# Substitutions in a minibinder against acylphosphatase

The target is acylphosphatase from Limosilactobacillus.

Target sequence: MINYHIKVSGMVQGVGFRWSTYQLAQKLGLTGFVKNLPNGQVYIVVQGPSQAMHKFLQAIKDDSITPYGHIEHYDVTPANLGEYASFKISTDW

Starting binder sequence: MFEERLEIRLNNFRRSLELLERKIREFIESGGDEKILKEILFIFGMMYVLLEDIKNAIKEEIERRKEEENN

Folding the sequences together gives this model.
């Protein structure tokens, strides 16, 4: 089980990024959450098996999360968080 | 600031509505191209999330004001 924090910068808010991230995580069986940050970034916590995680990260590397946005920079950091039961979109600020 | 957070979220929703309108026009002009229909359905998902953003901002502000009353 791999557990990551990911911060994504670019044209990533208001372009369906959270919706696409949710759909991809659901498809891959990953858990965690995705949220917008006040500074314009998107923050992702993602947990799951190595193979599913590799596919998830490949979508970020390929800038293929949403057709209406553009990733300029992303940062992946190992996380030490408890398990999540599902993947959710957070609307907290 | 509540006003700034709400304004950002309203602007996001406004831009998504403009996108929806353009894609509906493209769909009609194409004679019903299924690829464009899939894009429209994606935009509905995006708008759902953006509407939840607005709703949650308002709910949080209501709760914050109730907390101030109880002090």
């Amino acid at each position: 089980m791999i557990n990551y924090h990911i911060k994504v910068s670019g044209m990533v808010q208001g372009v369906g990024f959270r919706w696409s991230t949710y759909q991809l995580a659901q498809k891959l069986g990953l858990t965690g959450f995705v949220k917008n940050l006040p500074n314009g970034q998107v923050y992702i916590v993602v947990q799951g098996p190595s193979q599913a995680m590799h596919k998830f990260l490949q979508a970020i590397k390929d800038d293929s999360i949403t057709p209406y946005g553009h990733i300029e920079h992303y940062d992946v950091t190992p996380a030490n968080l408890g398990e999540y039961a599902s993947f959710k979109i957070s609307t907290d600020w | 600031m509540f006003e700034e957070r709400l304004e950002i979220r309203l602007n996001n929703f406004r831009r998504s509505l403009e996108l929806l309108e353009r894609k509906i026009r493209e769909f009609i002009e194409s004679g019903g191209d299924e690829k464009i229909l899939k894009e429209i359905l994606f935009i509905f998902g995006m708008m759902y999330v953006l509407l939840e953003d607005i709703k949650n901002a308002i709910k949080e502000e209501i709760e914050r004001r109730k907390e101030e009353e109880n002090n």

All structures and outcomes here are computed predictions, and none has been confirmed by experiment.

## Mutant 1

The starting binder is the first baseline. What does Arg5→Phe + Gly45→Phe + Val49→Glu do to it?

Result: Predicted affinity falls sharply. In the baseline, Arg5 of helix 1 rests on target Trp93. On helix 2, Gly45 grazes target Trp19, and Val49 lies against target Trp19 and Ile89. The mutant cannot be placed reliably. Crowding at 45 or a charge on the hydrophobic patch at 49 could be responsible.

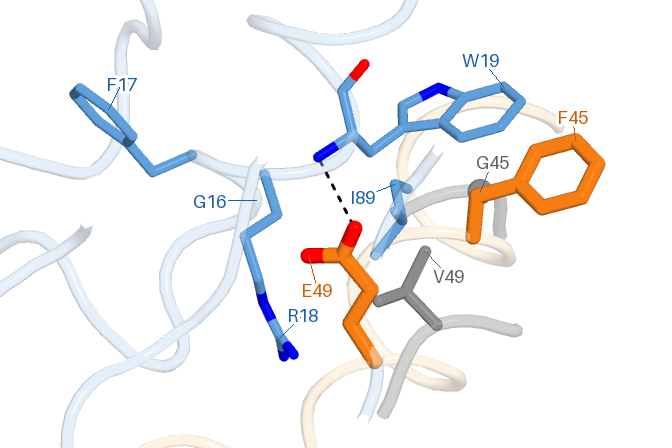
Val49→Glu and Gly45→Phe, with old side chains in gray, new ones in orange, and target residues including Trp19 and Ile89 in blue. Only one of the repeated predictions is pictured each time, with dashes for its possible hydrogen bonds; the text follows the consensus of the predictions, so the two can differ.

## Mutant 2

How does Ile8→Val + Arg15→Lys + Leu50→Arg, spanning both helices, compare with the baseline?

Result: It ranks worse. Binder Ile8 originally contacts target Trp93, while Arg15 brushes target Gln13 and Gly14, and Leu50 brushes target Gly14 and Arg18. No dependable complex emerges for the mutant. Valine may reach the tryptophan less well, or the new arginine may repel target Arg18.

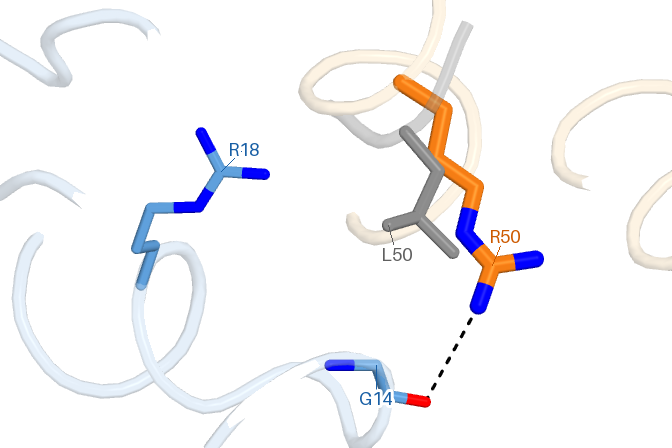
Leu50→Arg beside target Gly14 and Arg18.

## Mutant 3

Asp53→Glu lengthens an acidic side chain on helix 2. Does that matter?

Result: Predicted affinity is lower. Binder Asp53 forms a salt bridge with target Arg18, whereas the mutant's binding geometry is uncertain. Since the charge is unchanged, the likely issue is where the extra methylene places the carboxylate.

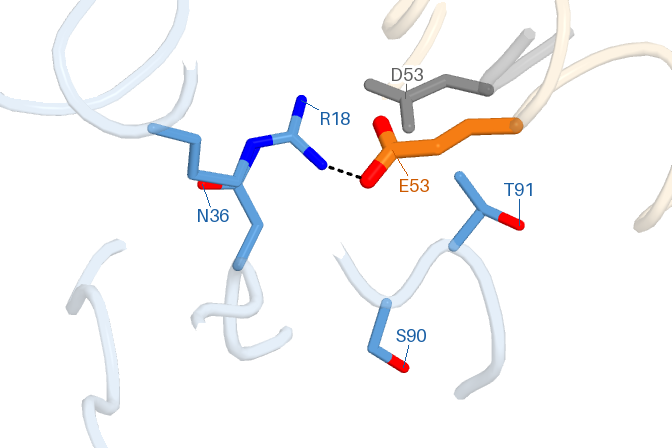
Asp53→Glu with target Arg18, Asn36, Ser90 and Thr91.

## Mutant 4

What follows from Arg9→Phe + Phe42→Asn + Asn56→Leu?

Result: The combination is predicted to impair binding severely. In the baseline, Arg9 of helix 1 leans on target Trp93. On helix 2, Phe42 nestles among target Gly16, Trp19, Ser20, Pro67 and Tyr68, and Asn56 hydrogen-bonds to the side chain and backbone of target Thr91. The new contacts are unresolved, but asparagine lacks the ring's broad surface, and a leucine side chain cannot hydrogen-bond. Either loss could contribute.

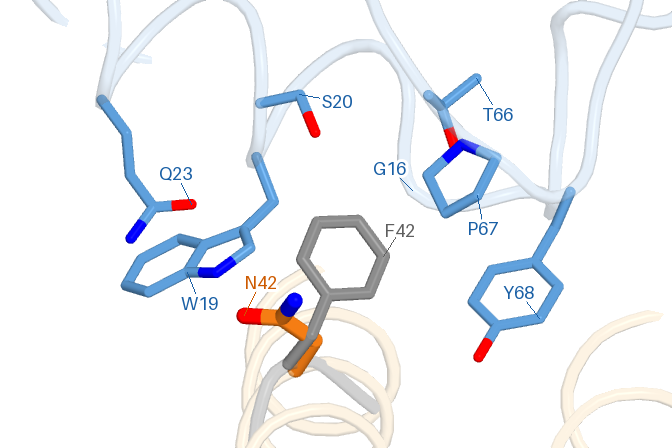
Phe42→Asn overlaid on the baseline pose, among target residues including Trp19, Pro67 and Tyr68.

## Mutant 5

What does Phe42→Asn do alone?

Result: Predicted affinity falls. Without the ring between target Trp19, Pro67 and Tyr68, the binder has no well-defined placement, suggesting that this pocket needs a large nonpolar group. The drop is smaller than in mutant 4, so one or both of the other substitutions there probably add to the cost.

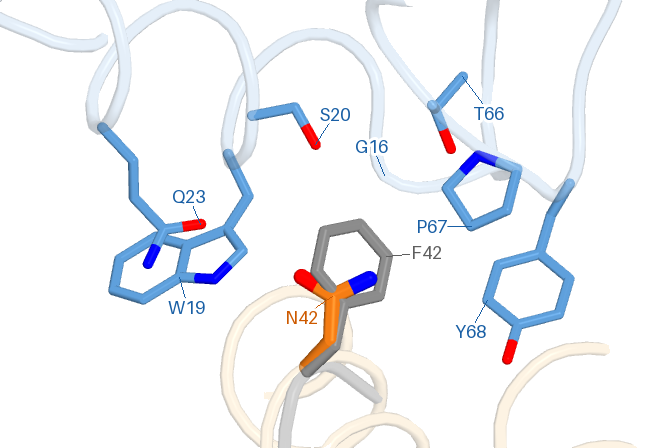
Phe42→Asn superimposed on the baseline pose, near target Gly16, Trp19, Ser20 and Tyr68.

## Mutant 6

Glu39→Ala trims a helix 2 side chain to a methyl group. How does the binder fare?

Result: It ranks far worse. Binder Glu39 hydrogen-bonds to target Tyr68, which an alanine side chain cannot do. The mutant's orientation is uncertain, but the bond plausibly helps position a tyrosine that binder Leu19, Phe42 and Ile43 also touch.

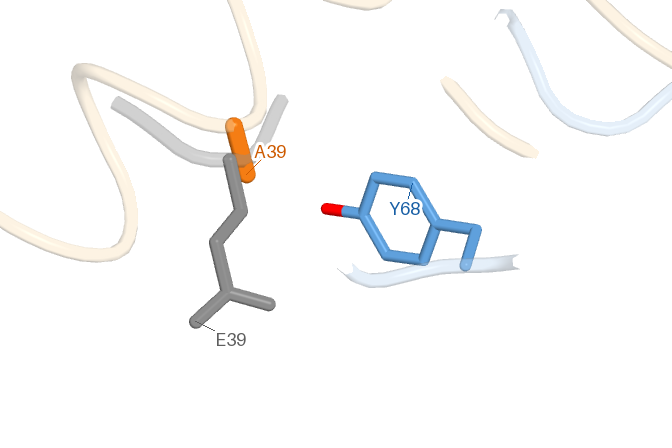
Glu39→Ala next to target Tyr68.

## Mutant 7

How does predicted affinity respond to Leu19→Ile + Val49→Asp + Asn56→Asp?

Result: It falls, and the starting binder remains the baseline. Leu19 on helix 1 normally meets target Tyr68, Val49 covers target Trp19 and Ile89, and Asn56 bonds to target Thr91. With no trustworthy mutant complex, the cause is open. Aspartate may be poorly tolerated on the nonpolar patch at 49, and at 56 it removes the amide's hydrogen-bond donor.

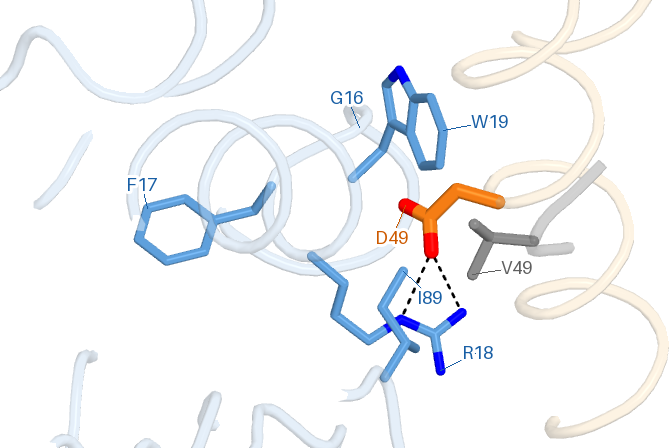
Val49→Asp with target Arg18, Trp19 and Ile89.

## Mutant 8

Glu60→Arg reverses a charge toward the end of helix 2. What is the effect?

Result: Predicted affinity rises, and this mutant becomes the baseline. Glu60 sits close to target Asp92, acid against acid. Arg60 instead lies along Asp92, forms a salt bridge with it and hydrogen-bonds to the backbone of target Thr91. Elsewhere, binder Arg9 gains a hydrogen bond to the backbone of target Trp93, and binder Asp53 gains packing and a hydrogen bond with that tryptophan. Turning repulsion into attraction appears to settle the target's C-terminal tail against the binder.

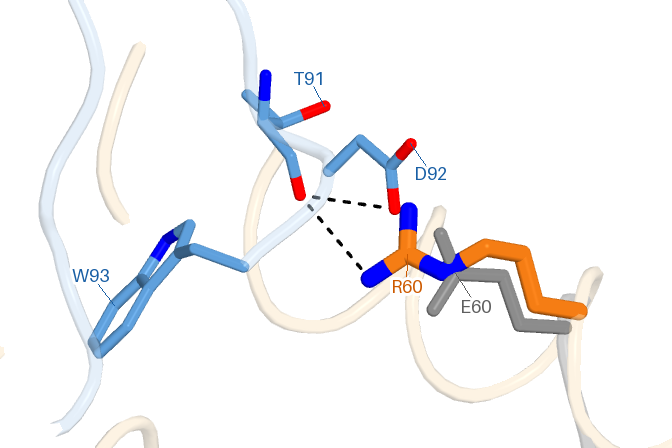
Glu60→Arg alongside target Thr91, Asp92 and Trp93.

## Mutant 9

Where does Asn12→Glu + Phe42→Glu + Asp53→Glu rank against the baseline carrying Arg60?

Result: It ranks far worse. In the baseline, Asn12 on helix 1 touches target Gly14, Phe42 fills its pocket, and Asp53 engages target Arg18, Thr91 and Trp93. The mutant has no clear binding mode. Burying a carboxylate in place of the ring is probably costly, and Asp53→Glu is already unfavorable in mutant 3.

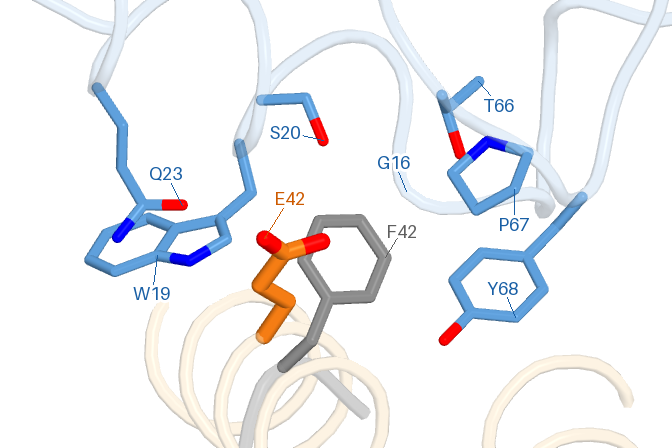
Phe42→Glu amid target Trp19, Ser20, Pro67 and Tyr68.

## Mutant 10

Met46→His puts a polar ring in the middle of helix 2. What happens?

Result: The substitution is predicted to impair binding. Met46 lies over target Val15 and Gly16. His46 keeps those contacts, reaches target Gly14 and hydrogen-bonds to the Gly16 backbone, while binder Ile43 loses its packing against target Tyr68. That loss, or the cost of stripping water from histidine, may outweigh the added bond.

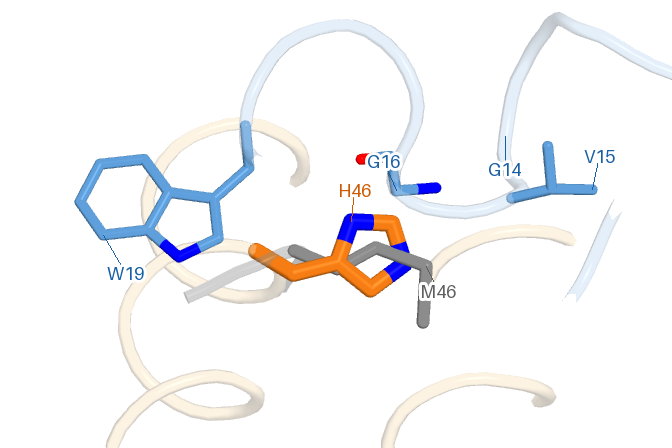
Met46→His with target Gly14, Val15, Gly16 and Trp19.

## Mutant 11

Does Leu19→Gln, on helix 1, shift predicted affinity?

Result: Predicted affinity is lower. Binder Leu19 rests against target Tyr68, whereas Gln19 makes no lasting contact with the target. A nonpolar side chain seems to suit the tyrosine ring better than an amide that is readily solvated.

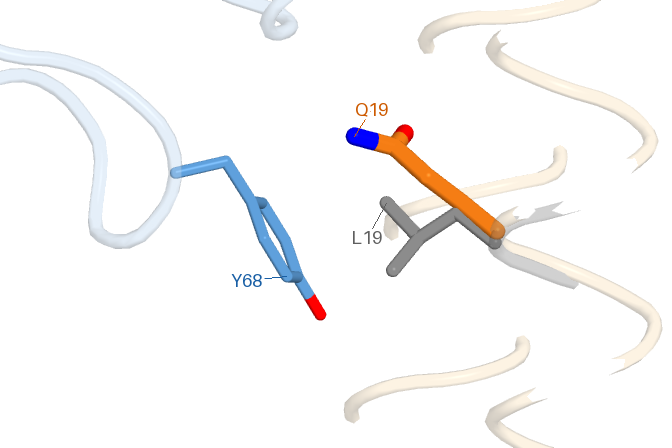
Leu19→Gln beside target Tyr68.

## Mutant 12

What comes of enlarging a helix 2 side chain with Val49→Tyr?

Result: Predicted affinity falls steeply. Valine fits against target Trp19 and Ile89, but with tyrosine the binder cannot be positioned with confidence. The space is probably too tight for a phenol ring, even with an aromatic neighbor available.

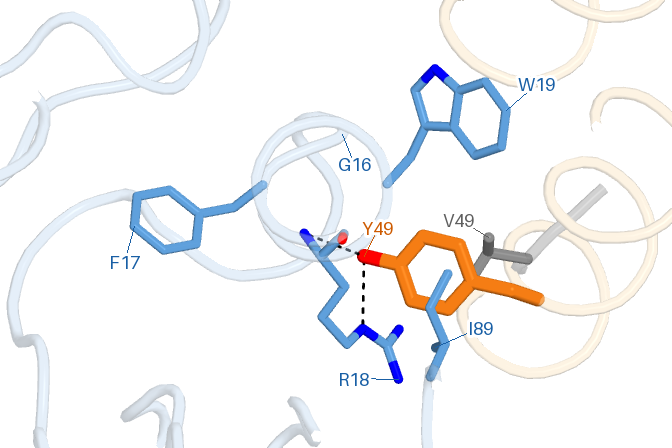
Val49→Tyr near target Phe17, Trp19 and Ile89.

## Mutant 13

How does the baseline respond to Arg9→Ala + Phe42→Tyr + Met46→Glu?

Result: Predicted affinity is much lower, and the new contacts cannot be established. Alanine removes the side chain that packs against and bonds to target Trp93. Tyrosine adds a hydroxyl to the pocket-filling ring, and glutamate brings charge to where methionine covers target Val15 and Gly16. Any of these might hurt, and this mutant does not separate them.

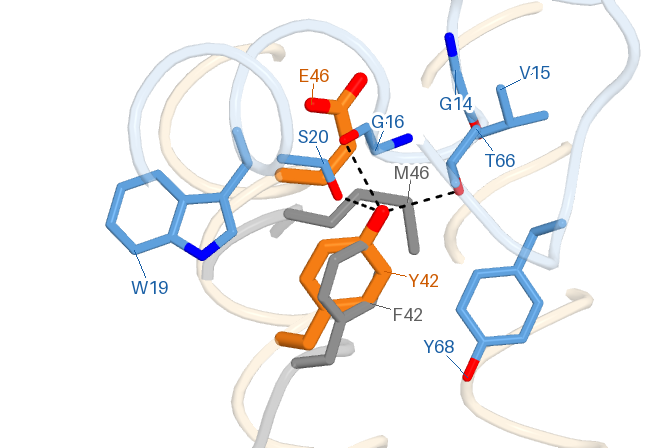
Phe42→Tyr and Met46→Glu with target Val15, Gly16, Trp19 and Tyr68.

## Mutant 14

What does Asp53→Glu do now that the binder carries Arg60?

Result: It is predicted to impair binding greatly, again leaving the complex uncertain. In this baseline, Asp53 contacts target Thr91 and Trp93 as well as pairing with target Arg18. Those closer surroundings may explain why extra length costs more than in mutant 3.

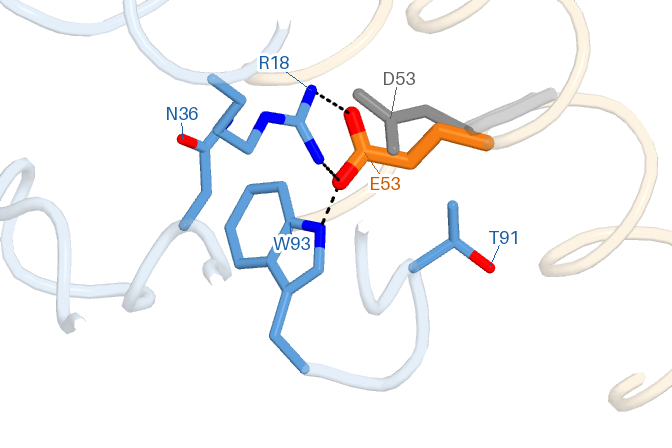
Asp53→Glu among target Arg18, Asn36, Thr91 and Trp93.

## Mutant 15

Met1→Asp + Asn12→Pro + Glu52→Asp alters the N-terminus and both helices. How does it rank?

Result: It ranks better, and all three substitutions enter the baseline. Binder position 1 has no stable target contact before or after. Pro12 touches target Gly14 more lightly than Asn12, and Asp52, like Glu52, only skims target Thr91. Binder Arg9 gains a salt bridge with target Asp92, while binder Asp53 trades its contacts with target Thr91 and Trp93 for a place against the like-charged Asp92. These mixed changes do not clearly explain the gain.

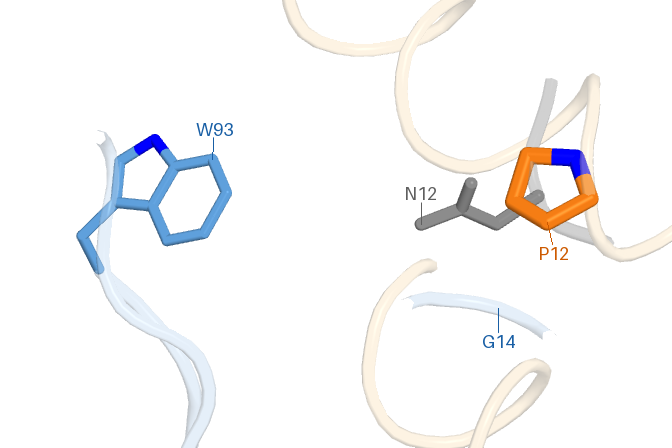
Asn12→Pro with target Gly14 and Trp93.

## Mutant 16

What is predicted for Leu19→Trp + Phe42→Gln + Asp53→Glu?

Result: Predicted affinity falls a long way. The binder's new Trp19 still contacts target Tyr68. Glu53 keeps the salt bridge to target Arg18 and touches target Thr91 instead of Asp92. Gln42 hydrogen-bonds to target Trp19 and Gln23 but gives up the phenylalanine's packing. Binder Asn56 gains a bond to target Thr91, and binder Arg9 loses its salt bridge. Lost pocket packing is a plausible cause, consistent with mutant 5, though Glu53 is also unfavorable alone.

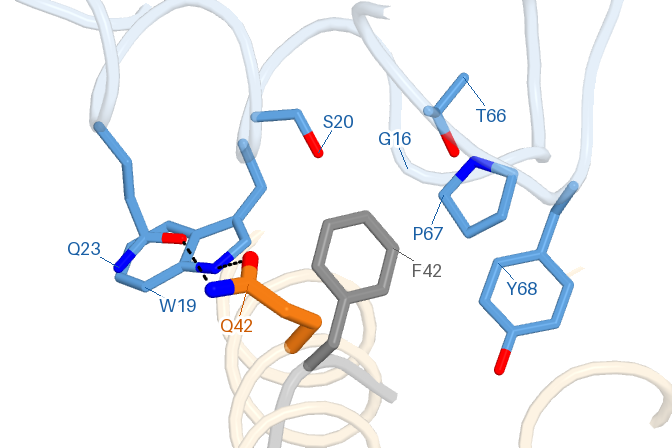
Phe42→Gln with target Trp19, Gln23, Pro67 and Tyr68.

## Mutant 17

Leu17→Ala + Ile43→Val + Leu51→Lys replaces three hydrophobic helix residues. Which way does predicted affinity move?

Result: It rises, making this mutant the baseline. Binder positions 17 and 51 have no persistent target contact in either form, and the shorter Val43 retains only a glancing contact with target Tyr68. Elsewhere, binder Ile8 settles onto target Trp93, and binder Asp52 and Asp53 onto target Thr91. Asp53 is no longer close to target Asp92, although binder Arg9 loses its bridge to that residue. The benefit may be indirect, through a shift in how the helices sit, and cannot be assigned to one substitution.

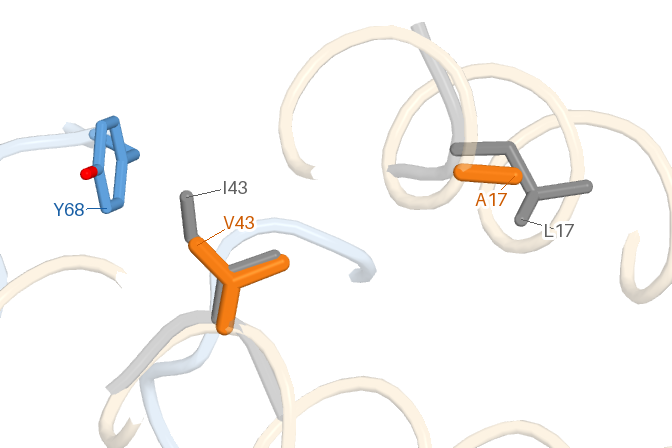
Ile43→Val and Leu17→Ala with target Tyr68.

## Mutant 18

What does Val49→Met + Leu50→Lys + Arg60→Glu, all on helix 2, do to the baseline?

Result: The mutant ranks far worse, with no reliable bound arrangement. It gives up the arginine that pairs with target Asp92 and bonds to the backbone of target Trp93, presumably restoring the repulsion relieved in mutant 8. Methionine may also crowd valine's site at target Trp19 and Ile89, and lysine may repel target Arg18.

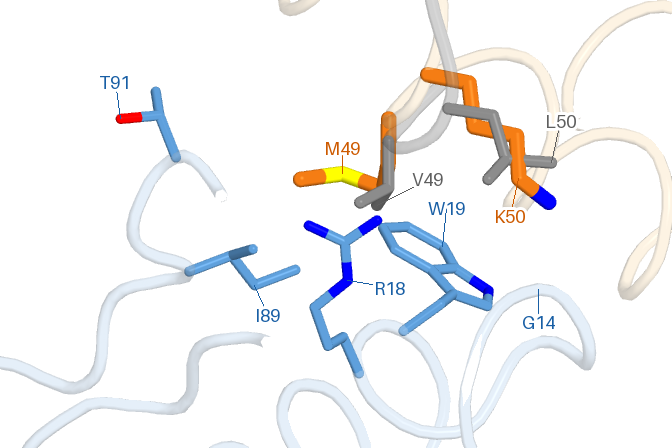
Val49→Met and Leu50→Lys near target Gly14, Arg18, Trp19 and Ile89.

## The best design

Mutant 17 is the best overall, with far higher predicted affinity than the starting binder and a confidently modelled interface. It carries Met1→Asp + Asn12→Pro + Leu17→Ala + Ile43→Val + Leu51→Lys + Glu52→Asp + Glu60→Arg.

Final sequence: DFEERLEIRLNPFRRSAELLERKIREFIESGGDEKILKEILFVFGMMYVLKDDIKNAIKREIERRKEEENN

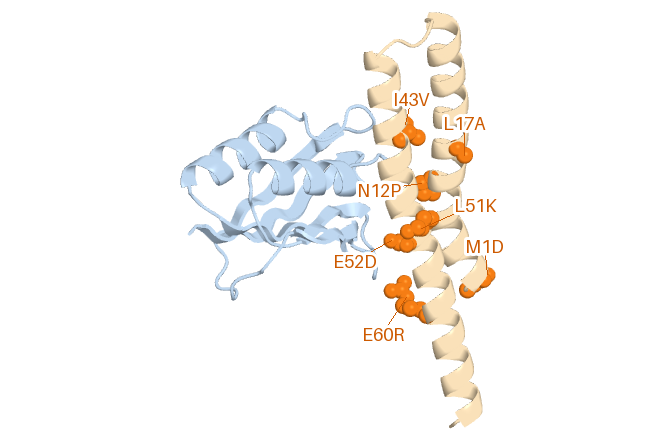
The final complex, with the target pale blue, the binder pale orange and side chains that differ from the start as orange spheres.

## What this target wants from a binder

The predictions favor a nonpolar center with closely matched side chains. Binder Phe42 supplies an aromatic ring for the pocket lined by target Trp19, Pro67 and Tyr68. Around it, the binder's flexible Met46 covers target Val15 and Gly16, its compact Val49 meets target Trp19 and Ile89, and its Leu19 rests on target Tyr68.

Toward the target's tail, they favor complementary charges and hydrogen bonds: a short acid at binder 53 for target Arg18, an amide at 56 for target Thr91, and arginine at 60 for target Asp92. Glu60→Arg is the only gain traced to a single substitution. Binder Ile8 and Arg9 provide packing for target Trp93. Binder Glu39 also appears worth keeping, although its bond to target Tyr68 is not among the final design's main contacts.

The predictions argue against polar replacements at binder positions 19, 42 and 46, a bulky ring at 49, a longer acid at 53 and negative charge at 60. Acids at 49 also look unfavorable, but appear only in combinations. New hydrogen bonds are no guarantee of improvement: the mutants with His46 and Gln42 both make them and both rank worse.